A helical surface that mixes lysines and glutamates with exposed aliphatic side chains poses a double problem: a binder has to accommodate charges of both signs while covering the nonpolar patches between them. The target here is the ISSpnII transposase of Streptococcus downei MFe28, possibly a single domain of it, and the binder is an antibody Fv. All structures and binding effects described here, however plausible, are computed predictions rather than measurements.

Target sequence: MKFTQKMLSELKQAQKDSFLSRFHRRIQAVYFRAQKKTYKEIKELLDLPHDTVWRLVKMYEKEGLSALITEIEAVADALT

Starting design: VH: EVKLVESEGGLVQPGSSMKFSCTASGFTFSDYQMAWVRQVPGKGLEWVANINKDGDYTDYLDSLKSRFIISRDNAKNILYLQMSSLKSEDTATYYCARTSGGTTMDYWGQGTTLTVSS VL: DIVMTQSQKFMSTSVGDRVSVTCKASQNVRFLLAWYQQKPGQSPKALIYSGSNRDSGVPDRFTGSGSGTDFTLTINNVQSEDLAYFCQQYYSRRATFGGGTKLEIK

In silico complex, binder last:
Amino acid sequence: MKFTQKMLSELKQAQKDSFLSRFHRRIQAVYFRAQKKTYKEIKELLDLPHDTVWRLVKMYEKEGLSALITEIEAVADALT
Amino acid sequence: EVKLVESEGGLVQPGSSMKFSCTASGFTFSDYQMAWVRQVPGKGLEWVANINKDGDYTDYLDSLKSRFIISRDNAKNILYLQMSSLKSEDTATYYCARTSGGTTMDYWGQGTTLTVSS
Amino acid sequence: DIVMTQSQKFMSTSVGDRVSVTCKASQNVRFLLAWYQQKPGQSPKALIYSGSNRDSGVPDRFTGSGSGTDFTLTINNVQSEDLAYFCQQYYSRRATFGGGTKLEIK
């Protein structure tokens, strides 16, 4: 997946938005991937479960930022 | 230069089917999610459907999902919209659009007009 | 669906003026709002994303502001006739657009 400057700016803005605080780890995972950190590095930095980073990147690829910030998606992550 | 060119539109009767194509150039088509957006005379813009880069995930405006099918051919750089059971309310200019970050549209085609009239 | 309302369908203005186009969302869309410009007989063109960020090549006389439910596109030094401006939310994956605001240049 290629990350445009528009996507990077949007992800960065989302990380600073206090109304999105419960999604910040999910947003950060995708942002770090956009900065070309490896999946292993991101999992260690953010203390995320198995394959979560890969799945978040796939969700973002399919539906953009809105996929990372829905309550249904957040609950699904907590249960996996 | 990013360029999106829709196929020629037309005048059809209610109940007819029609398929639009959109030929993409100036970018790597298979890297981008694509969308169709229509502009109804006097009512503005309405999102119709989108499709992810691989073509394995689609989403539609609820009222259209039983009649419209979005698809893509990444080998040919073509986006499609198959429309069936057309109604007068489907009369609009249809735009092919490239999306960024999901559902924002950073490049639009010139548009192609469908008129559904008896 | 999230309903986007642009309450002013037409606005009369003159070249050089400052105008504000408003957009109201039926629910909180955070900052996830885009603006598009459409000239007569042409397709829409991306103008603003993320509420306030200009797309590439967009002059700084266009300023997006607001968040949540109330958004404004401010246009300084109005230069073109009969342009239309549309807002779009993308907080939901099912994007919705405002009805548009058309500037009529005297």

Binder residues carry the prefix H: or L: for the heavy or light chain, and target residues have none. Numbering is sequential along each chain and follows no antibody scheme.

In the starting model, H:K53, L:D55 and L:R93 form salt bridges with E61, K6 and E63, respectively. L:Y49 lies against K6, and L:F31 covers Q13, A14 and D17. Each mutant is made from, and compared with, the best design so far, and its changes are kept only if predicted binding improves.

The binder bearing H:Y57E+L:Y49D is predicted to engage the target far less tightly than the starting design does. H:Y57 in CDR-H2 originally rests on K62 and E63 and hydrogen-bonds to E63, while the framework residue L:Y49 meets K6. The mutant cannot be placed reliably, so its contacts are unknown. Losing aromatic surface and putting an acid near E63 are both plausible costs.

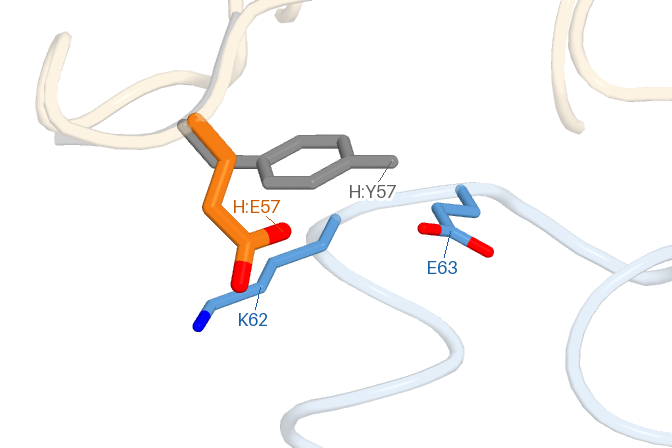
H:Y57E laid onto the earlier design's pose, with the old side chain gray, the new one orange, and target residues K62 and E63 blue. These views use one predicted model apiece and draw its polar contacts as dashes; the text follows the consensus of the predictions, so the two can differ.

If L:Y91F is introduced, the prediction for binding is essentially no change. Both rings at this CDR-L3 position lie against I69, and the phenylalanine also shows a backbone hydrogen bond to S66. The hydroxyl appears to contribute little, and the starting design stays in place.

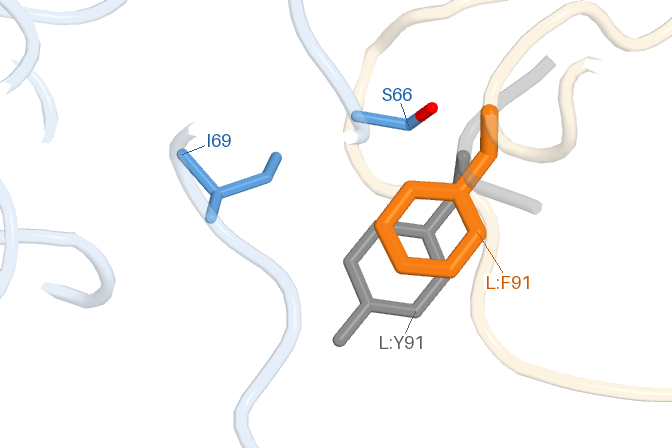
L:Y91F with target residues S66 and I69.

Against the target, the H:K53Y+L:S50A form is predicted to perform better than the starting design. In CDR-H2, H:Y53 replaces the salt bridge to E61 with a hydrogen bond, still packs against that residue, and also reaches M1. In CDR-L2, L:A50 gives up the serine's hydrogen bond to E10 but keeps a backbone hydrogen bond to Q13. Broader packing by the ring may outweigh the polar losses, although neither change is tested alone. Both are carried forward.

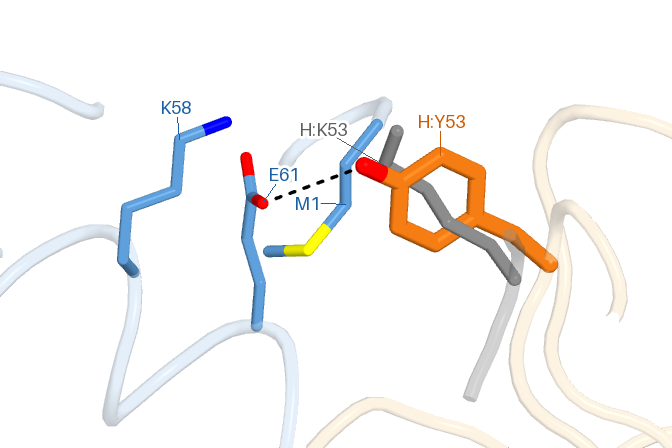
H:K53Y with target residues M1, K58 and E61.

The binder bearing L:Y49W+L:Y91H is expected to hold the target less tightly than the best design so far does. L:W49 covers K6, S9 and E10, just as the tyrosine now does. L:H91 stays on I69 but lacks the backbone hydrogen bond to S66 that L:Y91 makes in this background. That loss or a poorer fit of the bulky indole could be responsible.

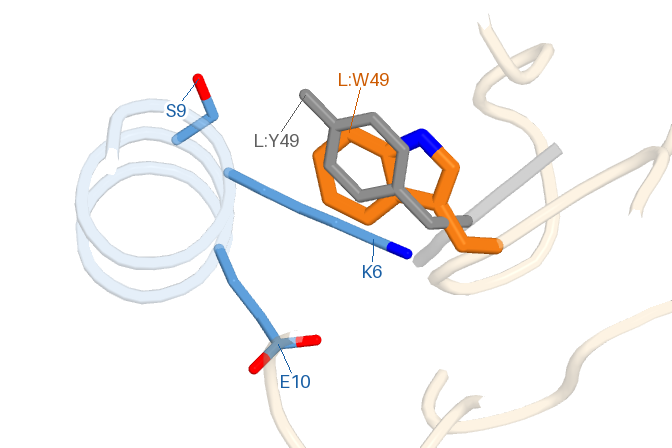
L:Y49W with target residues K6, S9 and E10.

If L:Y49R is introduced, the computed verdict for binding is severe impairment. The tyrosine spans K6, S9 and E10, whereas the arginine mutant has no dependable bound arrangement. This single change shows that the position matters despite lying outside the CDRs. A flexible cation is probably a poor substitute for a ring lying against a lysine, where it may also be repelled.

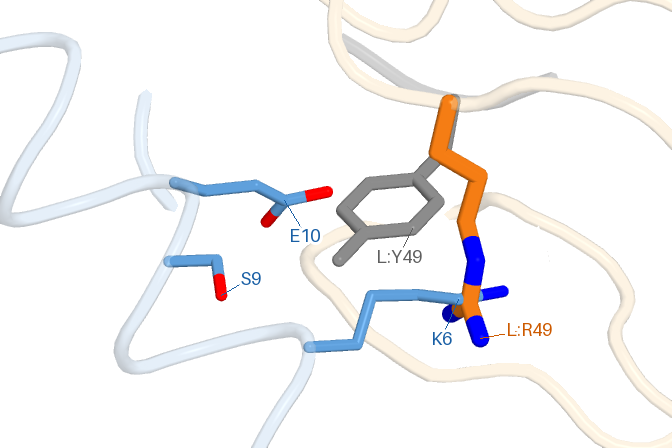
L:Y49R laid onto the earlier design's pose, with target residues K6, S9 and E10.

The H:S100N+L:R93K form performs better in the predictions than the best design so far. In CDR-H3, H:S100 only grazes T4 and K6, while the longer asparagine hydrogen-bonds to T4 and rests against K6. In CDR-L3, L:R93 lies on E63, but the lysine finds no stable partner. The amide's added reach is an attractive explanation, though the pairing leaves the credit unassigned. Both changes are kept.

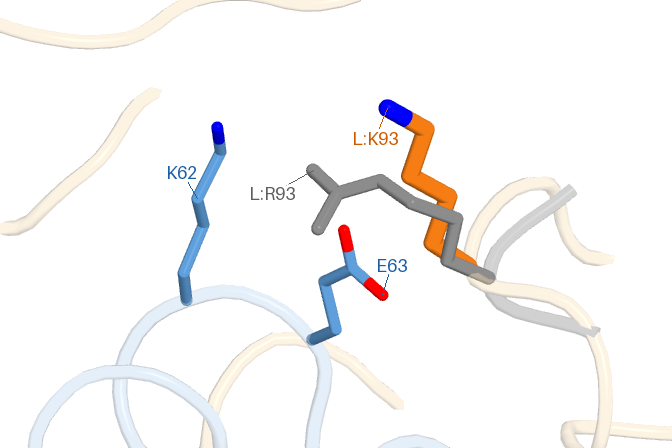
L:R93K with target residues K62 and E63.

The binder bearing L:F31L+L:Y49S is predicted to engage the target far less tightly than the best design so far does. In CDR-L1, L:L31 retains Q13 and A14 but loses the phenylalanine's contact with L65. L:S49 scarcely reaches K6, and the tyrosine's packing and hydrogen bond with S9 disappear. New contacts from L:L32 to I69 and from L:S52 to Q13 apparently cannot make up for the missing rings.

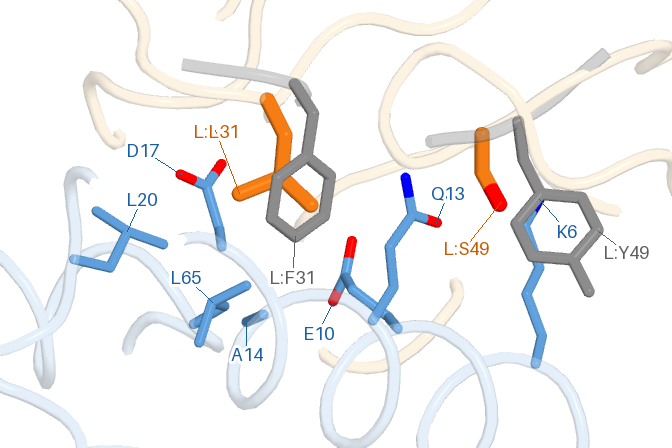
L:F31L+L:Y49S with target residues K6, E10, Q13, A14, D17, L20 and L65.

If L:S52N is introduced, binding is expected to stay about the same. Serine and asparagine at this CDR-L2 position both merely brush Q13, which suggests a peripheral site with little to gain from an amide. The serine is retained.

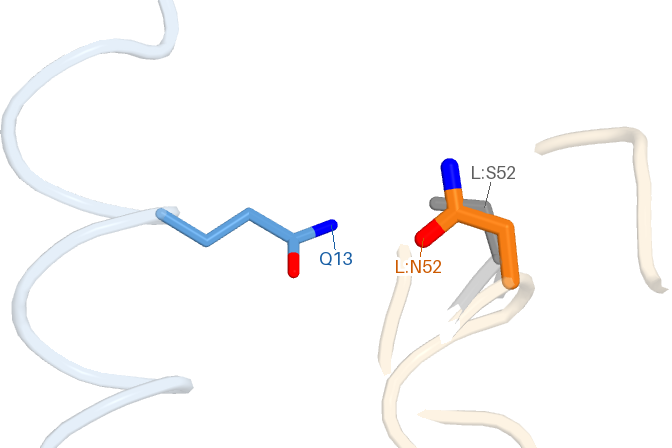
L:S52N with target residue Q13.

Against the target, the H:G101D+L:R30A form is computed to perform worse than the best design so far. H:G101 in CDR-H3 hardly meets M7, whereas the aspartate packs against it and hydrogen-bonds to Y60, at the price of a negative charge near E10. L:A30 in CDR-L1 keeps L20 and removes the arginine's charge from beside R22, but loses I69. Elsewhere, contacts form with E63 and F19 while others to K2, L65 and S9 lapse. Repulsion from E10 and lost packing may together outweigh the gains.

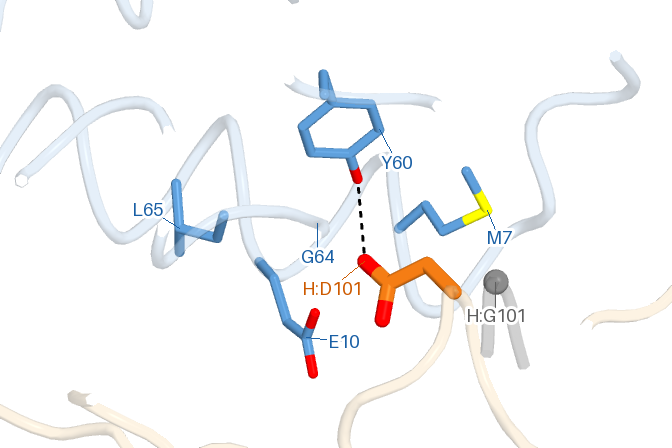
H:G101D with target residues M7, E10, Y60, G64 and L65.

The binder bearing H:Q33W is predicted to engage the target more tightly than the best design so far does. The CDR-H1 glutamine hydrogen-bonds to the backbone of E61, and the tryptophan instead lies against K62. H:D106 also gains a salt bridge to K6, and L:K93 takes up a hydrogen bond to the E61 backbone. An indole suits the long hydrocarbon stem of lysine, so the benefit plausibly combines direct packing with these adjustments. The change is carried forward.

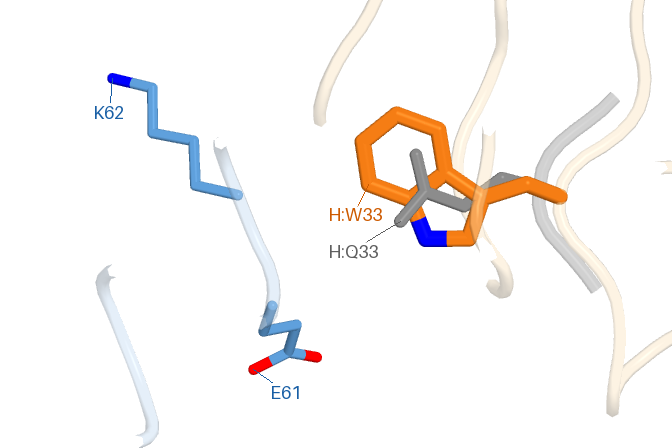
H:Q33W with target residues E61 and K62.

If H:N100L+H:T104Q is introduced, the predicted result is a large loss of binding. Leucine keeps the contact with K6 but loses the asparagine's hydrogen bond to T4 and its packing on M7. Also in CDR-H3, H:Q104 hydrogen-bonds to E10, where threonine only skims K6. Polar contacts appear at E61 and E63, but the salt bridge from H:D31 to K2 and light-chain contacts with S9 and E10 are lost. The new bonds seem not to repay these losses, and either change could be the cause.

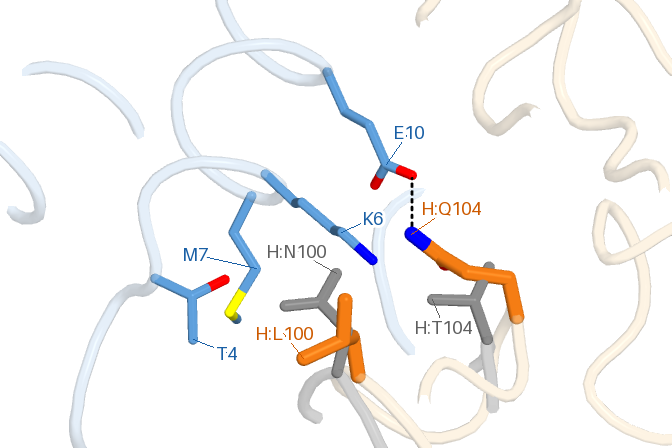
H:N100L+H:T104Q with target residues T4, K6, M7 and E10.

The H:Y32W form is expected to perform far worse than the best design so far. The CDR-H1 tyrosine makes only glancing contact with K2 and T4, and the tryptophan packs against T4. Although L:K93 gains a salt bridge to E63, those from H:D31 to K2 and H:D106 to K6 vanish, as does the hydrogen bond from L:Y49 to S9. The larger ring may gain its contact by displacing other parts of the interface.

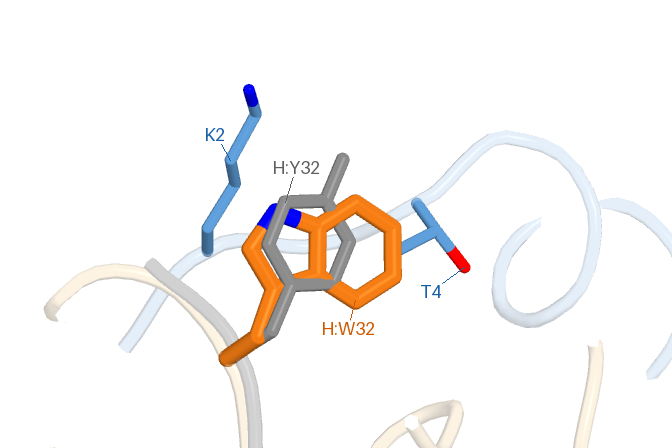
H:Y32W with target residues K2 and T4.

The binder bearing L:S52Q is modelled as engaging the target about as tightly as the best design so far does. Despite its length, glutamine remains as marginal to Q13 as serine, echoing the asparagine mutant. L:Y91 loses its contact with I69 without evident cost, and the change is not adopted.

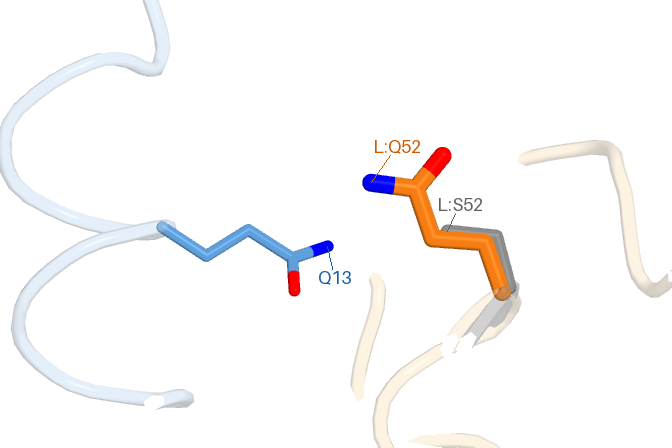
L:S52Q with target residue Q13.

If L:Y49I is introduced, predicted binding is greatly impaired. Isoleucine still meets K6 but neither packs against S9 nor hydrogen-bonds to it. H:W33 and L:K93 lose contacts at K62, while H:Y32 and H:Y53 gain them at T4 and K2, suggesting a shifted fit. Hydrophobicity alone apparently cannot replace the tyrosine's shape and hydroxyl.

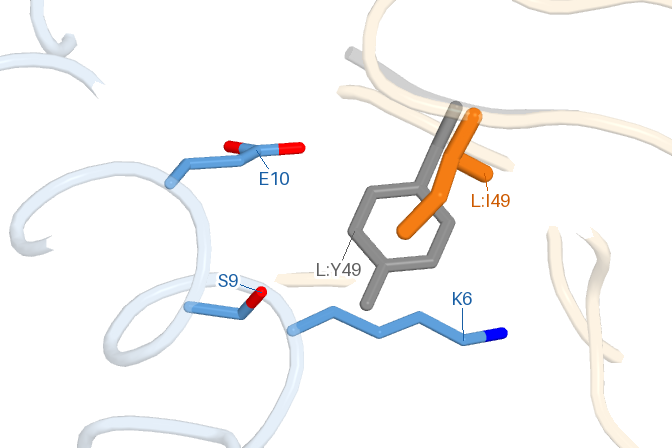
L:Y49I with target residues K6, S9 and E10.

Against the target, the H:Y57R+L:F31M form is predicted to perform far worse than the best design so far. The direct contacts do not explain this, since H:R57 still rests on K62 and L:M31 still covers E10, Q13, A14 and L65. Elsewhere, L:L32 gains S66, but H:Y53 leaves E61, and the H:D106 salt bridge to K6 and the L:Y49 hydrogen bond to S9 break. Flexible side chains may support the arrangement less well than rings do.

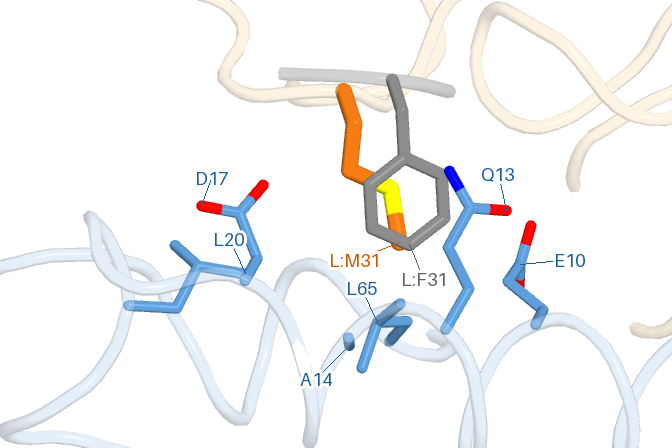
L:F31M with target residues E10, Q13, A14, D17, L20 and L65.

The binder bearing H:Y32E+L:Y49E is computed to hold the target far less tightly than the best design so far does. H:E32 has no lasting contact, where the tyrosine grazes K2 and T4. L:E49 forms a salt bridge with K6 but abandons S9, and H:D106 loses its own bridge to K6. H:W33 and H:Y53 give up K62 and M1 for new contacts with E61. The added ion pair may thus only replace an existing one while sacrificing a ring.

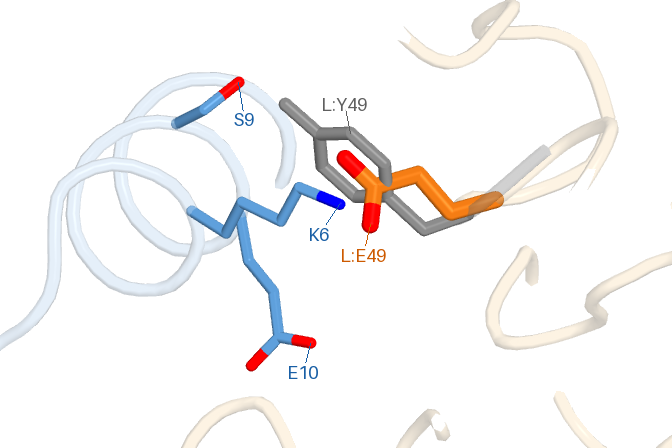
L:Y49E with target residues K6, S9 and E10.

The best design overall is H:Q33W+H:K53Y+H:S100N+L:S50A+L:R93K. It is predicted to bind far better than the starting design, and its interface is modelled with confidence.

Final design: VH: EVKLVESEGGLVQPGSSMKFSCTASGFTFSDYWMAWVRQVPGKGLEWVANINYDGDYTDYLDSLKSRFIISRDNAKNILYLQMSSLKSEDTATYYCARTNGGTTMDYWGQGTTLTVSS VL: DIVMTQSQKFMSTSVGDRVSVTCKASQNVRFLLAWYQQKPGQSPKALIYAGSNRDSGVPDRFTGSGSGTDFTLTINNVQSEDLAYFCQQYYSKRATFGGGTKLEIK

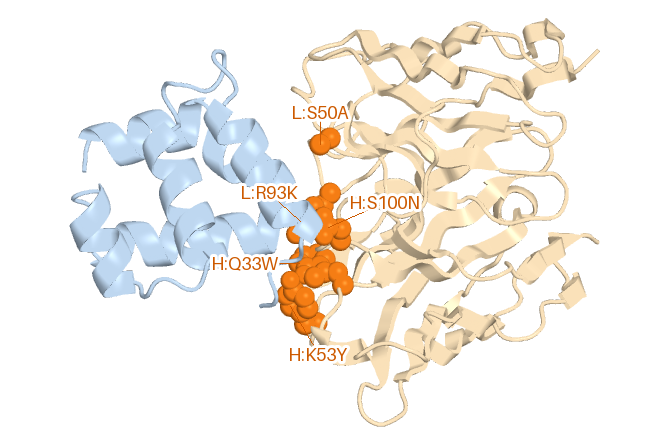
The whole final complex, with the target pale blue, the binder pale orange, and side chains that differ from the start as orange spheres.

The predictions favor a binder that lays aromatic rings against this target's long charged side chains. The clearest cases are tyrosine at L:49, across K6 and S9, and tryptophan at H:33, against K62. Paired changes lend less direct support to H:Y53 on M1 and E61, H:Y57 on K62, L:F31 over Q13, A14 and L65, and a small amide at H:100 that can bond to T4. Polar partners, themselves never varied, complete the modelled interface: H:D31 pairs with K2, H:D106 and L:D55 with K6, L:Y90 with E10, and L:N53 with Q13.

Tyrosine or phenylalanine serves at L:91, and L:52 tolerates serine or either amide. The predictions disfavor replacing L:Y49, even with a residue that offers a salt bridge, and enlarging H:Y32 to tryptophan. More tentatively, they disfavor new acids close to E10 or E63. Overall, they favor added packing that leaves the existing contacts with K2, K6 and S9 intact.